A binder for this site on the cell division protein SepF, from Eubacteriales, had to contend with a surface crowded with aspartate and glutamate and interspersed with leucine and proline. Carboxylates are costly to take out of water, whereas nonpolar side chains favor burial, and here the two kinds lay side by side. The problem was examined through a series of variants of an antibody Fv. All structures and binding effects described here were predicted by computation, and none was measured.

The target sequence was: MEDNLDWEEPLTLEDVADLPRYQAESFSDAPELIQWVRKEEPFVLSVEDMPSEISRRIVDFLCGAVFLAGGRIRRLTMDHFLITPPED

The starting Fv was: VH: EVQLVQSGAEVKKPGESLKISCKGSGYSFSKFYLGWVRQMPGKGLEWMGIIHPAISYIMYSPSFQGQVTISADKSITTAYLQWSSLKASDTAMYYCARLRNSPTVKAYDLWGQGTLVTVSS VL: DIVMTQTPLSSPVTLGQPASISCRSSQSLQDFDGYNFLSWLQQRPGQPPRLLIYEASNRFSGVPDRFSGSGAGTDFTLKISRVEAEDVGVYYCMQTFDRPYTFGGGTKVEIK

Binder residues carry the prefix H: for the heavy chain or L: for the light chain, and residues without a prefix belong to the target. Numbering runs sequentially along each chain and follows no antibody scheme. Each round applied one or two swaps to the working design, meaning the best variant up to that point.

## Round 1: H:Lys31 to Arg

The H:Lys31 to Arg variant was predicted to bind the target more strongly than the starting Fv. In CDR-H1, the lysine had rested against the helical residues Glu14 and Asp15 without pairing with their charges. Arginine kept that packing and formed salt bridges to both, probably because its broad guanidinium group could engage neighboring carboxylates more readily than a lysine amine. Elsewhere, H:Arg100 gained a salt bridge to Asp18, and L:Arg99 a hydrogen bond to the Glu40 backbone. The variant became the working design.

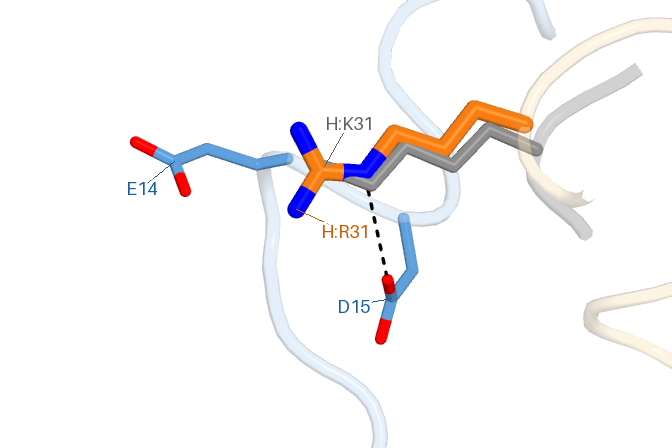
H:Lys31 to Arg beside Glu14 and Asp15, with the old side chain in gray, the new one in orange and target residues in blue. Only one of the repeated predictions is pictured each time, with dashes for its possible hydrogen bonds; only those that persist from model to model count as bonds in the text.

## Round 2: H:Ala54 to Asn and H:Lys106 to Tyr

With H:Ala54 to Asn and H:Lys106 to Tyr together, the modelled interface bound far worse. The alanine, in CDR-H2, had only grazed Leu11 and Asp15, while the lysine, in CDR-H3, had formed a salt bridge with Glu41 despite lying near Lys39. The variant could not be placed reliably on the target, so its new contacts were unknown. Loss of the charge pair or crowding at H:54 could have been responsible, but their effects could not be separated. Neither swap was kept.

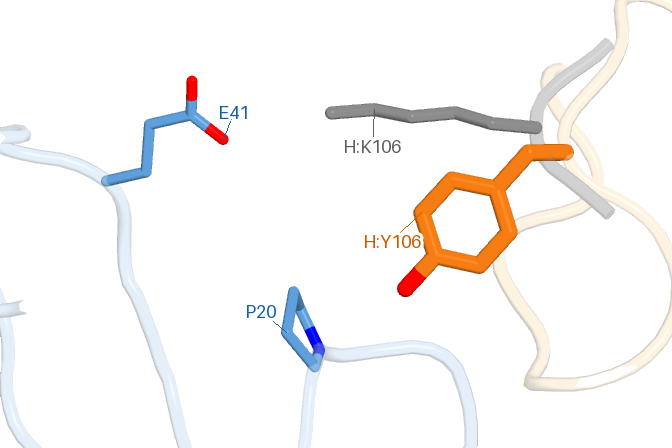
H:Lys106 to Tyr near Pro20 and Glu41, with the variant superimposed on the pose of the earlier design.

## Round 3: H:Ser102 to Asp

For H:Ser102 to Asp, the computed result was approximate parity with the working design. Serine and aspartate alike made only glancing contact with Asp18 from this CDR-H3 position. The backbone of H:Tyr60 gained a hydrogen bond to Asp88, but the salt bridges from H:Arg100 to Asp18 and from H:Lys106 to Glu41 disappeared, as did the bond from L:Arg99 to the Glu40 backbone. The contacts did not explain why these losses cost so little. Serine was retained.

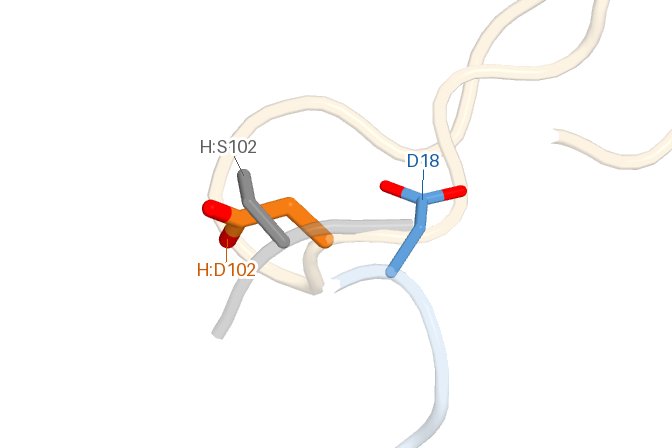
H:Ser102 to Asp beside Asp18.

## Round 4: H:Phe32 to Tyr

As a variant of the working design, H:Phe32 to Tyr was predicted to be about equally effective as a binder. Both rings lay against Asp18 from CDR-H1, and the added hydroxyl found no new partner, which suggested that the shared ring supplied the contact. The working design kept phenylalanine.

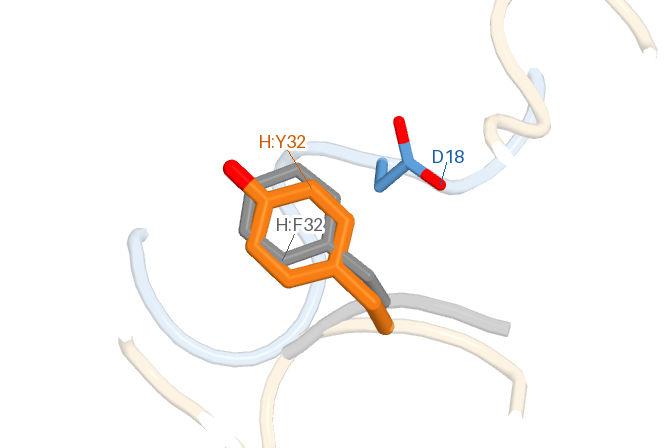
H:Phe32 to Tyr next to Asp18.

## Round 5: L:Arg99 to Lys

For predicted binding, L:Arg99 to Lys was detrimental. The CDR-L3 arginine had packed against Glu41, paired with its charge and donated a hydrogen bond to the Glu40 backbone. Lysine preserved only the salt bridge, and a new backbone hydrogen bond from H:Tyr60 to Asp88 did not make up the difference. Positive charge alone thus seemed insufficient at this loop, where the flat shape and additional donors of guanidinium could be used. Arginine stayed.

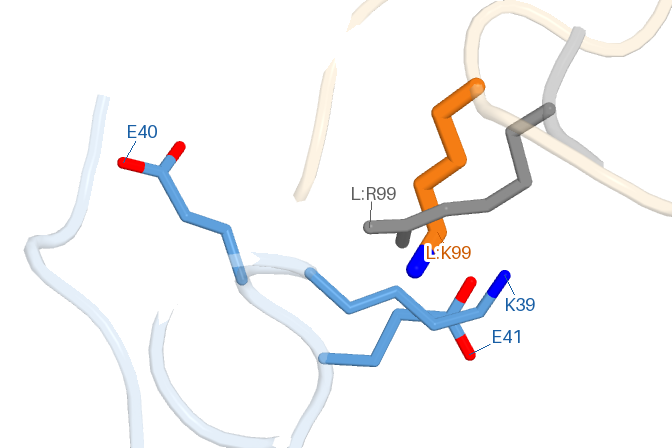
L:Arg99 to Lys with Lys39, Glu40 and Glu41.

## Round 6: H:Pro103 to Asn

The H:Pro103 to Asn variant, set against the working design, was a stronger binder in the prediction. Proline had made no stable contact from this part of CDR-H3, whereas asparagine formed a hydrogen bond to the backbone of Arg21, a strand residue. A neutral amide suits an exposed peptide group because it can both donate and accept hydrogen bonds, and release of the proline's constraint on the loop may also have helped. The swap was carried forward alongside H:Arg31.

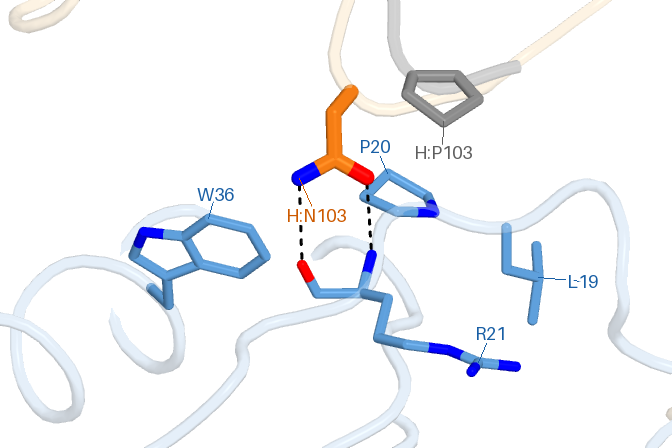
H:Pro103 to Asn among Leu19, Pro20, Arg21 and Trp36.

## Round 7: L:Gln30 to Val

The L:Gln30 to Val variant was expected to bind about as strongly as the working design. Neither side chain made lasting contact with the target from this CDR-L1 position, so exchanging a polar amide for a branched hydrocarbon presumably had little to act on. The swap was not adopted.

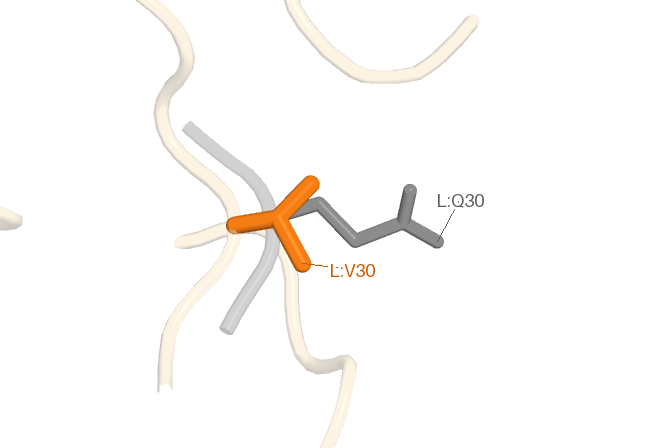
L:Gln30 to Val, with no target residue near enough to be drawn.

## Round 8: H:Arg100 to Lys and H:Asn101 to His

With H:Arg100 to Lys and H:Asn101 to His, the interface was computed to bind worse. In CDR-H3, the arginine had paired with Asp18, while the asparagine had hydrogen bonded through its own backbone to Asp18 and to the Leu19 backbone. These interactions vanished, and lysine found no steady partner. Histidine kept the packing against Pro20 and reached Glu41, packing and hydrogen bonding there.

Elsewhere, H:Met59 met Asp88, L:Arg99 bonded to the Lys39 backbone, and H:Lys106 was no longer close to the like charge of Lys39. The hold on Asp18 and Leu19 appeared to outweigh these gains, although neither swap could be blamed alone. Both were dropped.

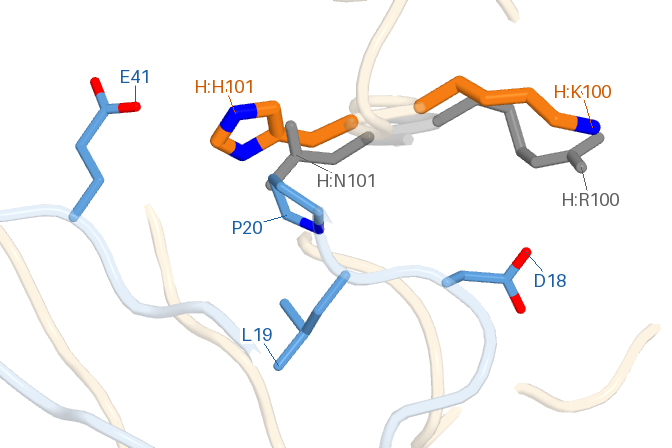
H:Arg100 to Lys and H:Asn101 to His with Asp18, Leu19, Pro20 and Glu41.

## Round 9: H:Asn103 to Asp

For H:Asn103 to Asp, the result was a large loss of predicted binding relative to the working design. The hydrogen bond to the Arg21 backbone was gone, and aspartate merely brushed Pro20 and Arg21. Because the two side chains are almost the same size, the likely cause was chemical: aspartate lacks the amide donor and brings negative charge toward an acidic target. Asparagine remained.

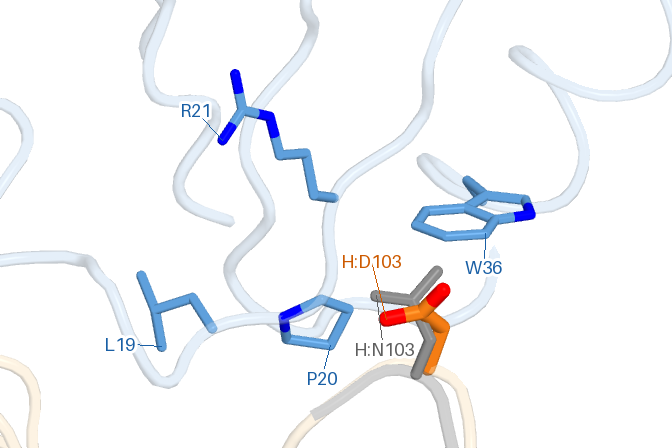
H:Asn103 to Asp among Leu19, Pro20, Arg21 and Trp36.

## Round 10: H:Phe32 to Ser

As a variant of the working design, H:Phe32 to Ser was modelled as a weaker binder. Serine scarcely reached Asp18, against which the ring had rested, and H:Asn101 lost its packing against Pro20. Given the tolerance of tyrosine, this suggested that an aromatic ring supplied useful bulk and perhaps steadied CDR-H3. The swap was discarded.

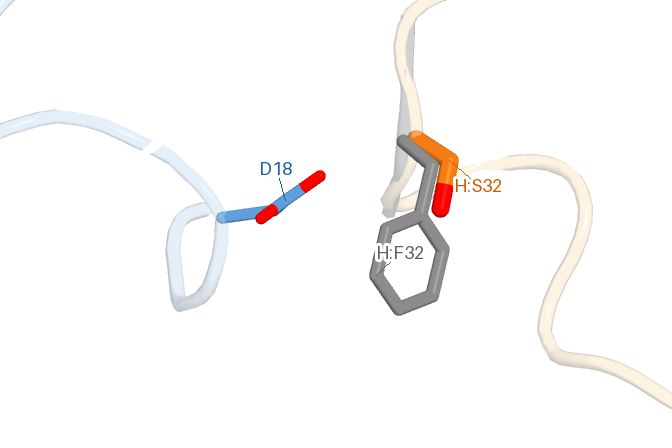
H:Phe32 to Ser next to Asp18.

## Round 11: H:Ser102 to Glu

For computed binding, H:Ser102 to Glu was strongly detrimental. Serine, which by now lightly touched Pro20, gave way to a carboxylate lying close to that of Asp18. Repulsion was the plausible cause, though charge alone could not account for it, since aspartate had been tolerated here. The longer reach of glutamate, or a loop altered by the arrival of H:Asn103, may have brought the charges together. Serine was kept.

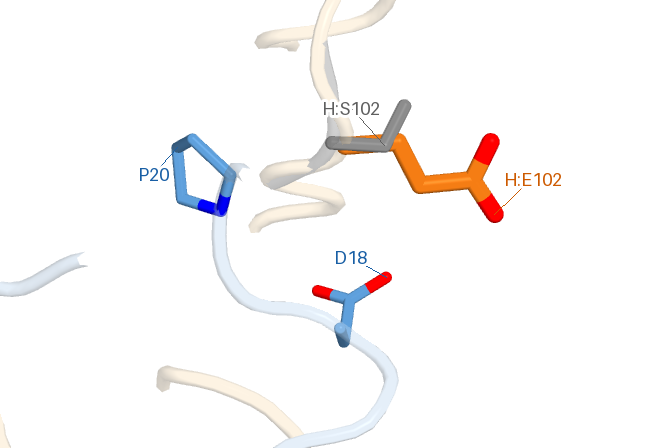
H:Ser102 to Glu near Asp18 and Pro20.

## Round 12: H:Ile55 to Leu and H:Asn101 to Ser

The variant combining H:Ile55 to Leu and H:Asn101 to Ser, set against the working design, was predicted to be a weaker binder. In CDR-H2, leucine kept the nonpolar contacts of isoleucine with Leu11, Pro42 and Leu82 and added Val16, although H:His52 lost its contact with Leu19. Serine retained the backbone hydrogen bond to Asp18 but gave up the backbone pairing with Leu19 and the packing against Pro20. A looser hold around Leu19 was a reasonable explanation, but neither swap was tested alone, and neither was carried forward.

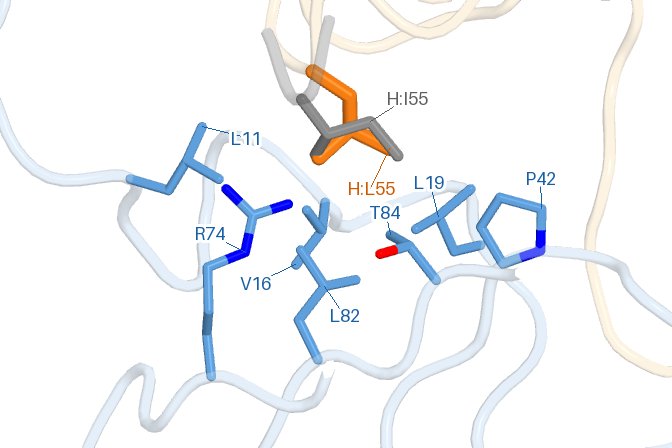
H:Ile55 to Leu among target residues including Leu11, Val16, Leu19, Pro42 and Leu82.

## Round 13: H:Val105 to Ile and L:Tyr35 to Asp

The variant with H:Val105 to Ile and L:Tyr35 to Asp was predicted to bind more strongly than the working design. Neither position, in CDR-H3 and CDR-L1 respectively, made stable contact with the target before or after. The only gain was a backbone hydrogen bond from L:Phe97 to Lys39. An indirect adjustment of the loops was possible, but the contacts left the result largely unexplained and singled out neither swap. Both entered the working design.

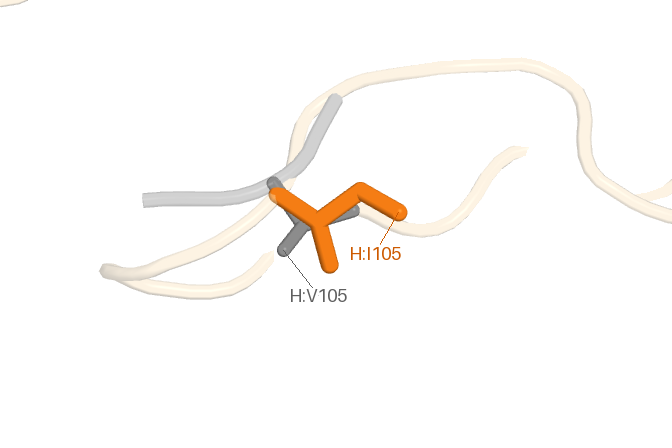
H:Val105 to Ile, with no target residue within drawing range.

## Round 14: H:Ser56 to Arg

With H:Ser56 to Arg, the modelled interface bound much as before. The CDR-H2 serine had grazed Glu87, and arginine instead grazed Glu8 without forming a salt bridge, while the bond from L:Phe97 to Lys39 was lost. Added positive charge seemed to offer little without a well-placed partner. The working design was unchanged.

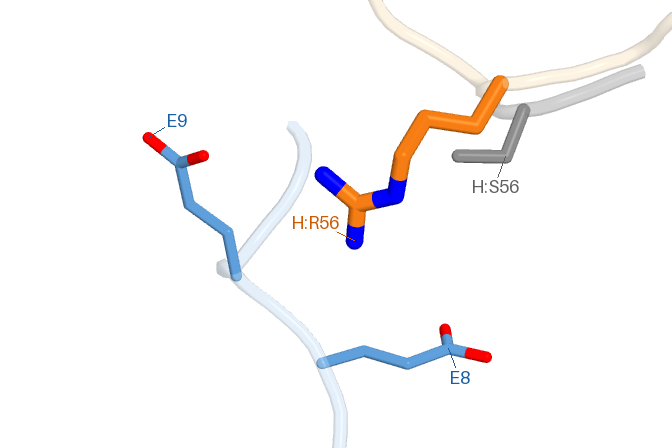
H:Ser56 to Arg near Glu8 and Glu9.

## Round 15: L:Phe32 to Gly

For L:Phe32 to Gly, predicted binding was roughly level with the working design. Removing this CDR-L1 ring abolished its packing against Glu32 and Trp36, and the hydrogen bonds from L:Phe97 to Lys39 and from L:Tyr101 to Glu41 also disappeared. However, L:Asp33 no longer lay close to the like charge of Glu32, and that relief may have offset the losses. Phenylalanine was retained.

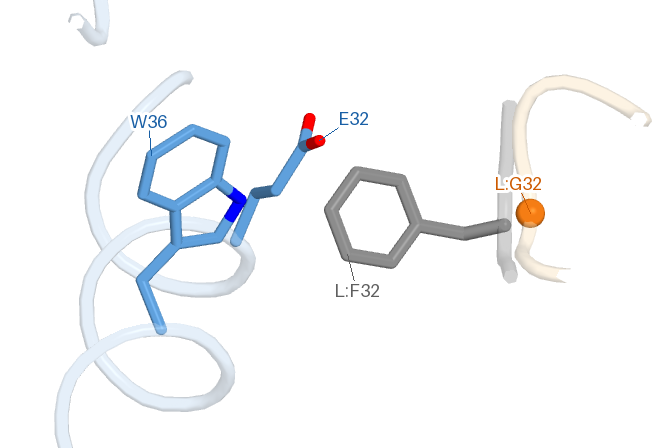
L:Phe32 to Gly beside the target's Glu32 and Trp36.

## Round 16: H:Phe32 to Tyr

Applied to the updated working design, H:Phe32 to Tyr was again computed to be about equally effective as a binder. Either ring lay against Asp18 with no other change in contacts, so the intervening swaps had apparently created no role for the hydroxyl. The swap was not adopted.

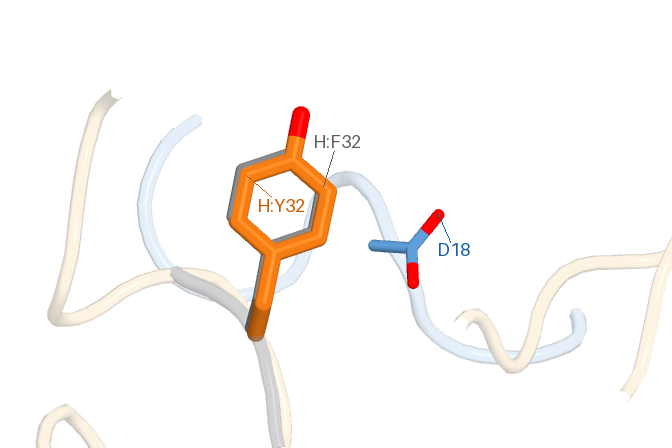
H:Phe32 to Tyr shown with Asp18.

## The resulting design and the preferences of the site

The best design overall was that of round 13, which carried H:Lys31 to Arg, H:Pro103 to Asn, H:Val105 to Ile and L:Tyr35 to Asp. It was predicted to bind far better than the starting Fv, and its interface was modelled with confidence.

Its sequence was: VH: EVQLVQSGAEVKKPGESLKISCKGSGYSFSRFYLGWVRQMPGKGLEWMGIIHPAISYIMYSPSFQGQVTISADKSITTAYLQWSSLKASDTAMYYCARLRNSNTIKAYDLWGQGTLVTVSS VL: DIVMTQTPLSSPVTLGQPASISCRSSQSLQDFDGDNFLSWLQQRPGQPPRLLIYEASNRFSGVPDRFSGSGAGTDFTLKISRVEAEDVGVYYCMQTFDRPYTFGGGTKVEIK

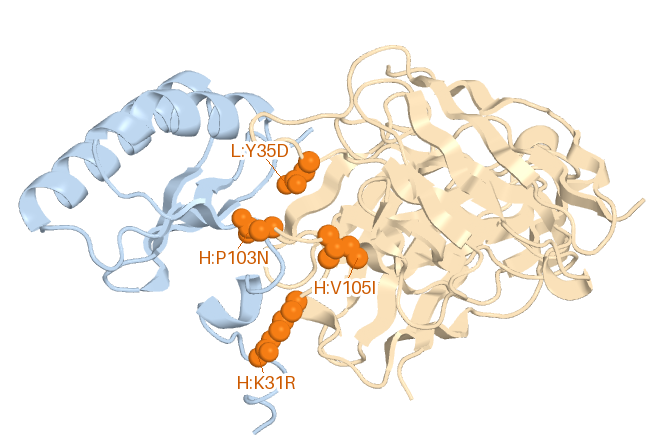
The whole final complex, with the target in pale blue, the binder in pale orange and the side chains that differ from the start as orange spheres.

The predictions favored positive side chains placed directly against target carboxylates. In the final model, H:Arg31 paired with Glu14, H:Arg100 with Asp18, H:Lys106 with Glu41 and L:Arg99 with Glu40. Arginine was preferred to lysine at H:31 and L:99, where each was compared alone, whereas an unpaired arginine at H:56 added nothing.

Along the stretch from Asp18 to Arg21, the predictions favored an aromatic ring at H:32 and a neutral amide at H:103. Asparagine also seemed the safer choice at H:101, although it was only ever replaced alongside another swap. Nonpolar packing came from H:Tyr33 and H:His52 against Leu19, H:Ile55 against Leu11, Pro42 and Leu82, and H:Tyr57 against Pro42 and Pro85. H:Ile105 and L:Asp35 were favored as a pair despite lacking steady target contacts, so acidic residues were not excluded everywhere. The changes to avoid, on these predictions, were serine at H:32, lysine at L:99 and, above all, glutamate at H:102, aspartate at H:103 and the combination of asparagine at H:54 with tyrosine at H:106.